# An antibody Fv against an archaeal ABM domain

The target is an ABM domain-containing protein from a Candidatus Bathyarchaeota archaeon. Its binding site spans several helices and the neighbouring strands, mixing hydrophobic patches with many charged side chains.

Target sequence: MFIVVYHYKVPPEKAREYVLLERRAMEICLEHGCLGIELYRDAEDPSHWMEIERFRDEEHYLKVREAVEGDERMKRLYEEFANLIDVERCEAEKRIYLRML

Starting Fv: VH: DVQLQESGPSLVKPSQTLSLTCSVTGDSVTSKEFSWIRKFPGNRLEYMGYVDQFGMRNYNPSLKSRISITRDTSKNQYYLDLNSVTTEDTATYYCANNRSKYWGQGTLVTVSA VL: DIVLTQSPATLSVTPGNSVSLSCRASQSVLMLLHWYQQKSHESPRLLIKAAKTLESGIPSRFSGSGSGTDFTLSINSVETEDFGMYFCQQDLGSHYTFGGGTKLEIK

The predicted pose of the binder on its target:
Amino acid sequence: MFIVVYHYKVPPEKAREYVLLERRAMEICLEHGCLGIELYRDAEDPSHWMEIERFRDEEHYLKVREAVEGDERMKRLYEEFANLIDVERCEAEKRIYLRML
Amino acid sequence: DVQLQESGPSLVKPSQTLSLTCSVTGDSVTSKEFSWIRKFPGNRLEYMGYVDQFGMRNYNPSLKSRISITRDTSKNQYYLDLNSVTTEDTATYYCANNRSKYWGQGTLVTVSA
Amino acid sequence: DIVLTQSPATLSVTPGNSVSLSCRASQSVLMLLHWYQQKSHESPRLLIKAAKTLESGIPSRFSGSGSGTDFTLSINSVETEDFGMYFCQQDLGSHYTFGGGTKLEIK
Repeated sequence: MFIVVYHYKVPPEKAREYVLLERRAMEICLEHGCLGIELYRDAEDPSHWMEIERFRDEEHYLKVREAVEGDERMKRLYEEFANLIDVERCEAEKRIYLRML
Repeated sequence: DVQLQESGPSLVKPSQTLSLTCSVTGDSVTSKEFSWIRKFPGNRLEYMGYVDQFGMRNYNPSLKSRISITRDTSKNQYYLDLNSVTTEDTATYYCANNRSKYWGQGTLVTVSA
Repeated sequence: DIVLTQSPATLSVTPGNSVSLSCRASQSVLMLLHWYQQKSHESPRLLIKAAKTLESGIPSRFSGSGSGTDFTLSINSVETEDFGMYFCQQDLGSHYTFGGGTKLEIK
């Protein structure tokens, strides 16, 4: 099991629209073989989000990433995400976790 | 064909803000991960940061207090602002698409009193 | 920071001979290691993605191998156009780093 975890900020007033866009992006990722995507918001800081993406292993992750990046439906979603959050200049951090148990 | 072109000042004084523009043609600035990379005298490369397809920024931790990457989708451009520069920020600055062959030509920026 | 150490710093080779360039990471970067070439007065050019995947348009005399901490770029039968700098780069997580480079020069 190979997990990619993102931490980032989304302004609380944009949360509903962000979730709707994420749901559409999630469906495309799942079609390409991602094993699951979970989206969480910090209980104390409503602007802080955590996204967990699950894959079988590194090779599977790289294959799915390439397929999603090449999917034409993602181009429209990228523009919609940009219109929603680009002006906020939000930062993201990515970490990879390997299953130990 | 995708092309990237850096523009901005070639000389900046210490303590000022270095501001660069990357103009993108042949693709949308929202469709890829676009980055700033610099090459110091002595051929050392440093990855400065990027903006992803979703509009999220990722910065080199050593620059995080001084760096900002922004974009203007109507002009298909993205920008670097580096605050409080010193002579150690003298480098050739490249705009580039992550994990691809598309890099700008590079622009030399000298920080000197 | 993940430090990438490239060796040798300079490699002199006669065209037609084969060479290998080394990149060692201070910790595992899995397969998330990329190779770039930079010739004099040019921008870097991506050669190899994800340790071993040859980028389109790159000659098949280039190949990559390794995973984890030890990576190799190999050039079979070096041609005169191959001389220049070679850099490895890792993108594990979101803090990307480059190696110090190897200069490939004519013997």

HC and LC mark the binder's heavy and light chains, each numbered sequentially, and residues without a chain label belong to the target. All structures and binding effects here are computed, not measured. Each mutant is built on the incumbent, the best design so far, and compared with it.

## CDR-H2 and CDR-L3

Does predicted binding go up, go down or stay flat after HC F54L + LC D91W? Down, sharply. HC Phe54 lies against Met74, Tyr78 and Phe81, and the smaller leucine keeps only the last two. LC Asp91 just grazes Arg65 and Lys94, whereas tryptophan presses on Tyr61 and Leu62. Poorer filling at the first position or crowding at the second could be responsible.

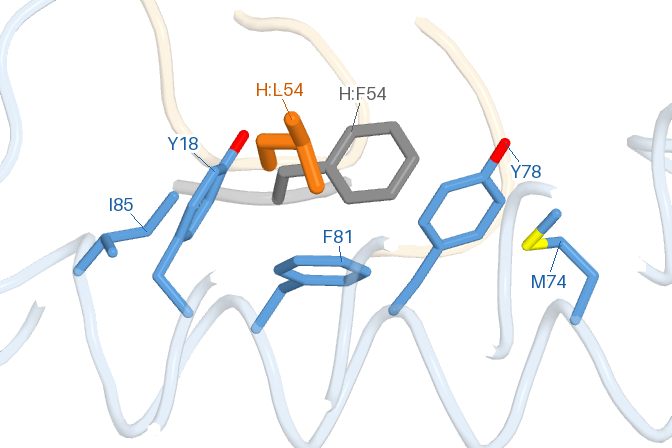
HC F54L near Met74, Tyr78 and Phe81, with the old side chain gray, the new one orange and target residues blue. Only one of the repeated predictions is pictured each time, with dashes for its possible hydrogen bonds; the discussion ignores those that don't recur across predictions.

Would you keep the HC Y59D mutant or drop it? Drop it, as predicted binding suffers badly. HC Tyr59 rests on Glu91, and aspartate replaces that packing with a negative charge beside another. Both the lost ring and the repulsion probably hurt.

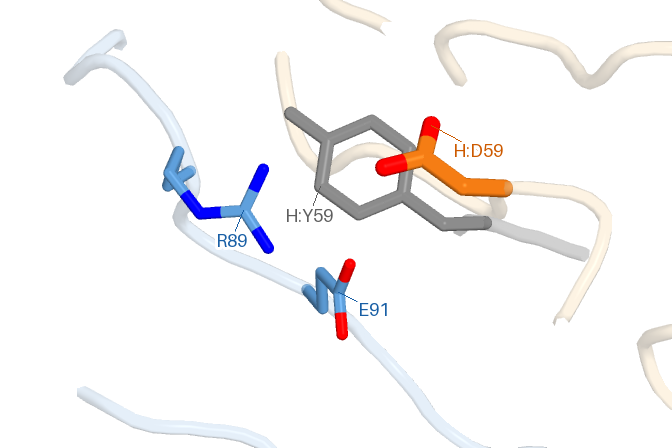
HC Y59D beside Arg89 and Glu91.

Does HC Y59S + LC L92N make the association less stable? Yes, it is predicted to be far less stable. Small polar residues replace HC Tyr59, which covers Glu91, and LC Leu92, which covers Ile96. The mutant cannot be placed reliably on the target, so its contacts are unknown, though losing two packing points is a plausible cause.

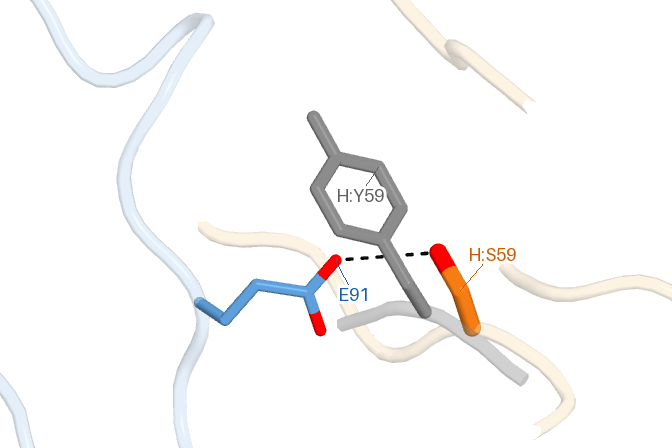
HC Y59S beside Glu91.

What is the expected binding outcome of HC N58S? Likely improved, and this mutant becomes the incumbent. HC Asn58 hydrogen-bonds to the backbone of Ala92, which serine hardly reaches. Elsewhere, LC Gly93 gains a backbone hydrogen bond to Lys94, HC Glu33 no longer sits close to like-charged Glu69, and HC Arg57 loses a hydrogen bond to Asp86. The local contacts do not explain the gain, but the smaller residue may let the Fv settle differently.

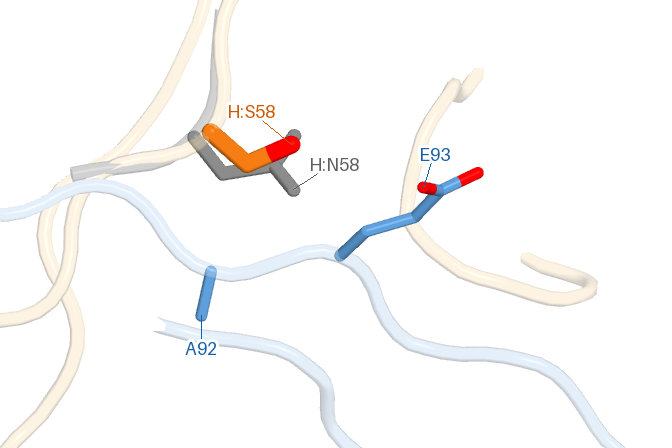
HC N58S beside Ala92 and Glu93.

In which direction does HC F54K + LC D91H shift predicted affinity? Upward, and both changes carry forward. Like the phenylalanine, HC Lys54 packs on Tyr78 and Phe81. It gives up Met74 but adds a hydrogen bond to Tyr18 and salt bridges to Glu22 and Glu51. Lysine suits such a pocket, with a hydrocarbon stem for the rings and a positive tip for the acids. LC His91 trades a marginal touch on Lys94 for no lasting contact, so lysine is the likelier contributor, although neither change is tested alone.

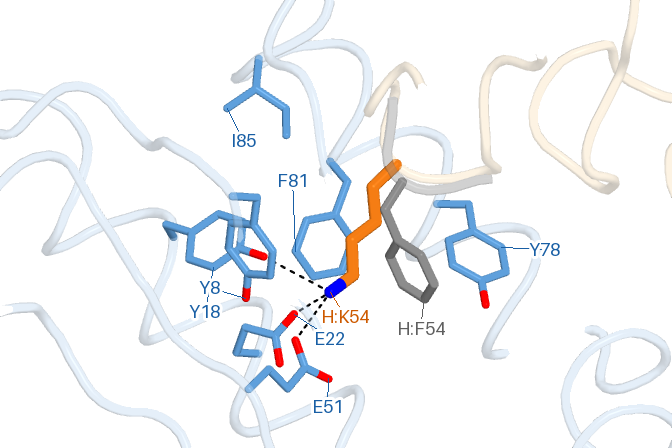
HC F54K among Tyr18, Glu22, Glu51, Tyr78 and Phe81.

## The middle of CDR-H2

Is modelled binding up, down or flat after HC M56F + R57T? Up, giving a new incumbent. HC Phe56 keeps methionine's contacts with Tyr8, Ile85, Cys90 and Ala92, and recovers one with Tyr18 that lapsed in the previous step. HC Thr57 gives up arginine's salt bridge and hydrogen bond to Asp86 and its packing on Arg89 and Glu91, but preserves the backbone hydrogen bonds to Cys90 and Ala92. The ring may fill the hydrophobic pocket better, though the credit belongs to the pair.

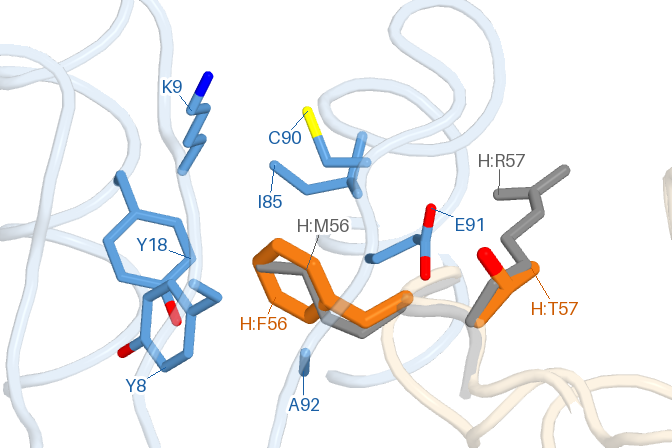
HC M56F + R57T near Tyr8, Tyr18, Ile85, Cys90 and Ala92.

Is HC G55E one to keep or to drop? Drop it, because predicted binding falls steeply. HC Gly55 skims Ile85, Asp86 and Cys90. Glutamate pushes against Ile85 and like-charged Asp86, while HC Phe56 loses Ile85 and HC Tyr59 loses Glu91. Added bulk seems to displace the loop, and repulsion may compound the problem.

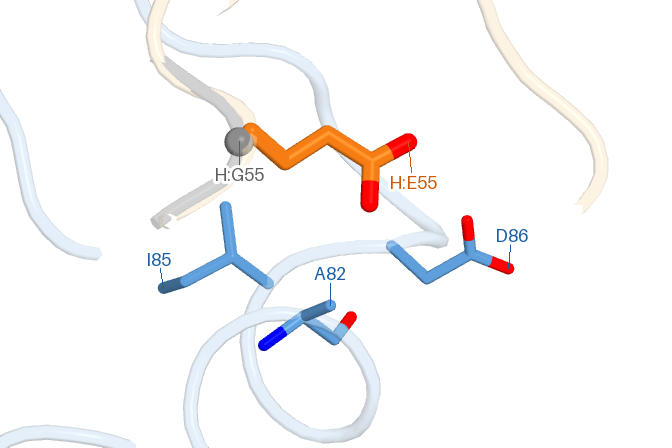
HC G55E against Ala82, Ile85 and Asp86.

Does HC F56I + Y59R destabilize the modelled complex? Yes, severely. HC Ile56 picks up Glu91 but loses the ring's contacts with Tyr18 and Ile85. HC Arg59 replaces tyrosine's packing on Glu91 with a salt bridge. That charge pair apparently cannot make up for removing two aromatic side chains.

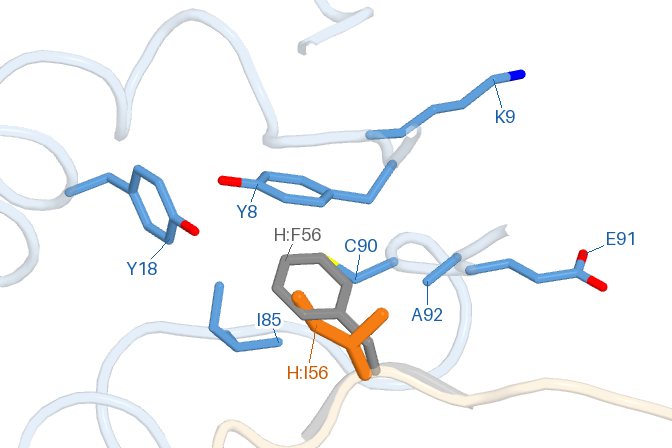
HC F56I near Tyr8, Tyr18, Ile85 and Glu91.

## CDR-H2 and the surrounding loops

How is LC L30R + G93A expected to bind relative to the incumbent? Likely worse. LC Arg30 retains leucine's packing on Leu98 and adds a salt bridge to Glu58, while LC Ala93 loses glycine's faint contact with Lys94. These contacts do not account for the decline, and either change could cause it.

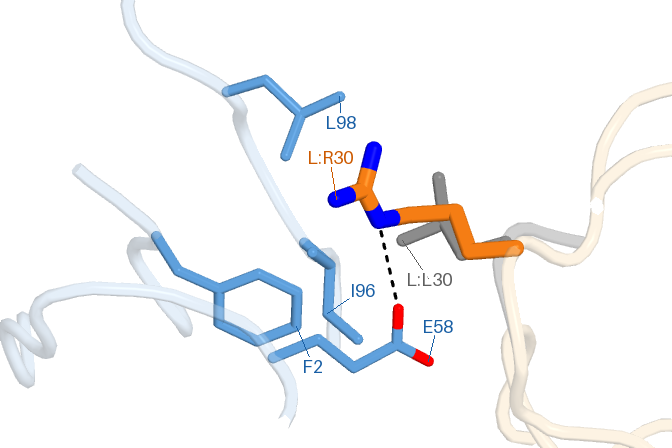
LC L30R near Phe2, Glu58, Ile96 and Leu98.

Which way does HC D27E + F56S move predicted affinity? Downward, by a wide margin. HC Asp27 only brushes Lys75, and glutamate makes no stable contact. HC Ser56 loses Tyr8 and Tyr18 and scarcely reaches Ile85, Cys90 and Ala92. The emptied pocket is the more probable cause.

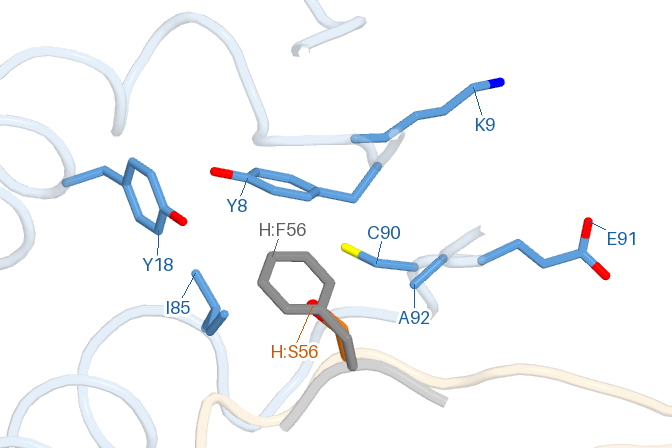
HC F56S facing Tyr8, Tyr18, Ile85, Cys90 and Ala92.

Is computed binding up, down or flat after LC G93D? Flat, so the incumbent stays. Aspartate, like glycine, only grazes Lys94 and forms no salt bridge. This position seems to tolerate a side chain without profiting from it.

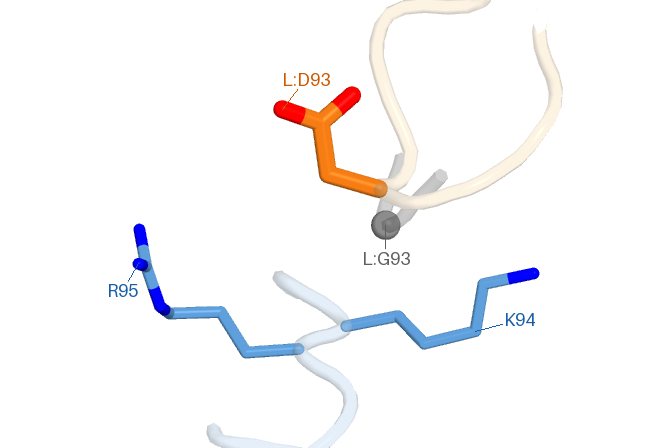
LC G93D beside Lys94 and Arg95.

Would you keep or drop HC S31D? Either way, predicted binding barely shifts, and the change is not carried forward. In CDR-H1, both HC Ser31 and its replacement lie against Lys75. The opposite charges form no salt bridge, which may be why nothing is gained.

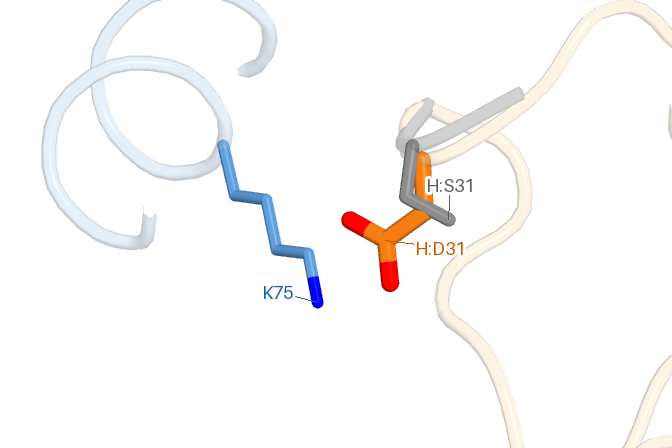
HC S31D beside Lys75.

Does HC F56S + R99D make the association less stable? Yes, much less so in the model. Serine again leaves the HC Phe56 pocket nearly empty. In CDR-H3, HC Arg99 packs on Arg65 despite their shared charge and forms a salt bridge with Glu69. Aspartate loses both contacts and sets a negative charge near Glu69. Both changes look unfavorable, but their effects cannot be separated.

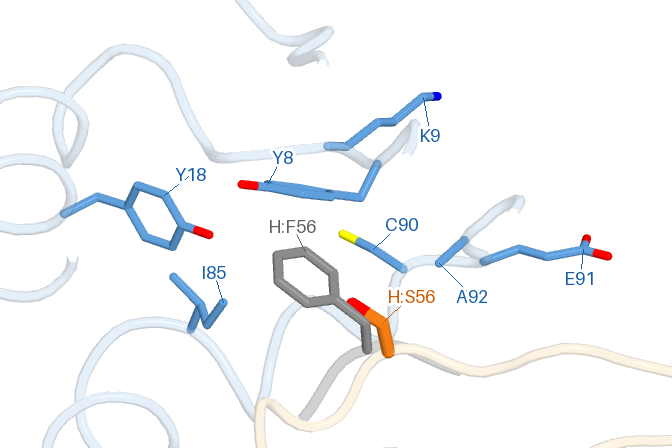
HC F56S within the pocket of Tyr8, Tyr18, Ile85, Cys90 and Ala92.

What binding outcome is expected from HC S28R? Likely comparable to the incumbent, which remains in place. HC Ser28 hardly reaches Glu79, whereas arginine forms a salt bridge with it, and HC Thr30 gains a hydrogen bond there too. At the rim, competition from water may cancel the benefit.

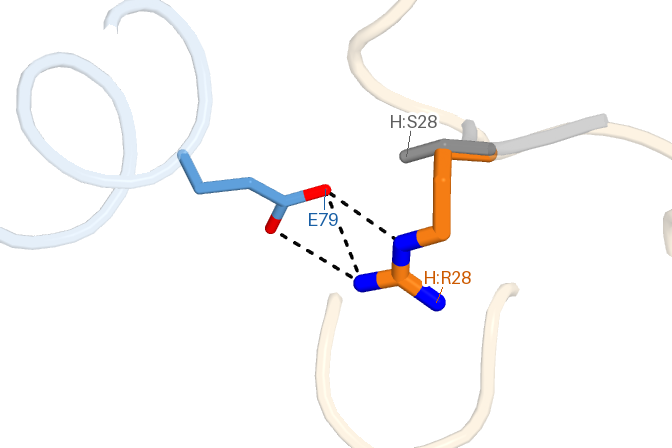
HC S28R beside Glu79.

In which direction does HC G55L + F56L shift predicted affinity? Steeply downward. HC Leu55 adds packing on Ala82 and Ile85 where glycine has almost none, but HC Leu56 loses the ring's contacts with Tyr18 and Ile85. HC Arg71 also loses its salt bridge to Asp86, and HC Tyr59 leaves Glu91. A crowded loop and an underfilled pocket could both contribute.

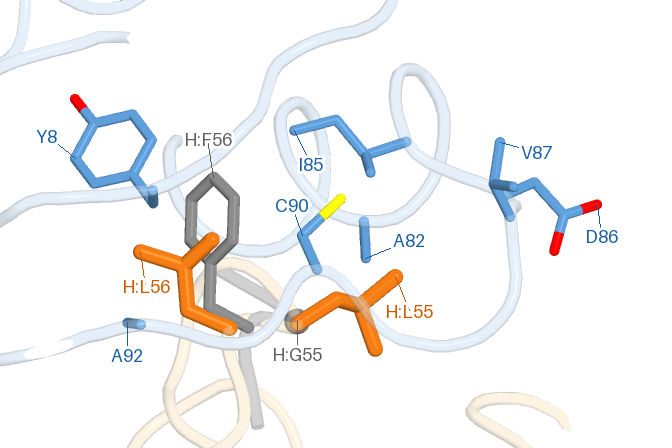
HC G55L + F56L near Tyr8, Ala82, Ile85, Asp86 and Cys90.

## The interface as a whole

The best design carries HC F54K + M56F + R57T + N58S and LC D91H. It is predicted to bind far better than the starting Fv, with a confidently modelled interface.

Final Fv: VH: DVQLQESGPSLVKPSQTLSLTCSVTGDSVTSKEFSWIRKFPGNRLEYMGYVDQKGFTSYNPSLKSRISITRDTSKNQYYLDLNSVTTEDTATYYCANNRSKYWGQGTLVTVSA VL: DIVLTQSPATLSVTPGNSVSLSCRASQSVLMLLHWYQQKSHESPRLLIKAAKTLESGIPSRFSGSGSGTDFTLSINSVETEDFGMYFCQQHLGSHYTFGGGTKLEIK

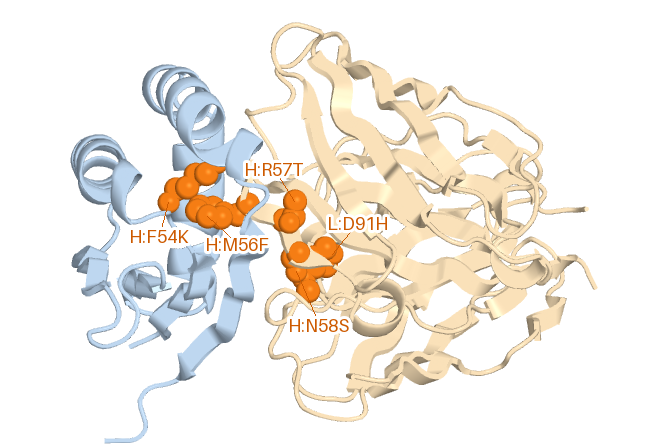
The final complex, with the target pale blue, the binder pale orange and side chains that differ from the start shown as orange spheres.

The predictions favor an interface centred on CDR-H2. HC position 54 suits a long, positive side chain that passes Tyr78 and Phe81 to reach Glu22 and Glu51. HC position 56 suits an aromatic ring among Tyr8, Tyr18, Ile85, Cys90 and Ala92, although every change there comes paired with another. Glycine is favored at HC 55, serine at HC 58 and tyrosine at HC 59, while threonine suffices at HC 57, whose backbone pairs with the target's strand.

Around this core, the best design retains salt bridges from HC Lys64 to Glu91, HC Arg71 to Asp86 and HC Arg99 to Glu69. LC Leu30 and LC Leu92 supply hydrophobic packing on Leu98 and Ile96.

The predictions argue against bulk at HC 55, serine, leucine or isoleucine at HC 56, and acidic residues facing Asp86, Glu91 or, less certainly, Glu69. The charges tried at the rim bring no predicted gain, even when they form a salt bridge.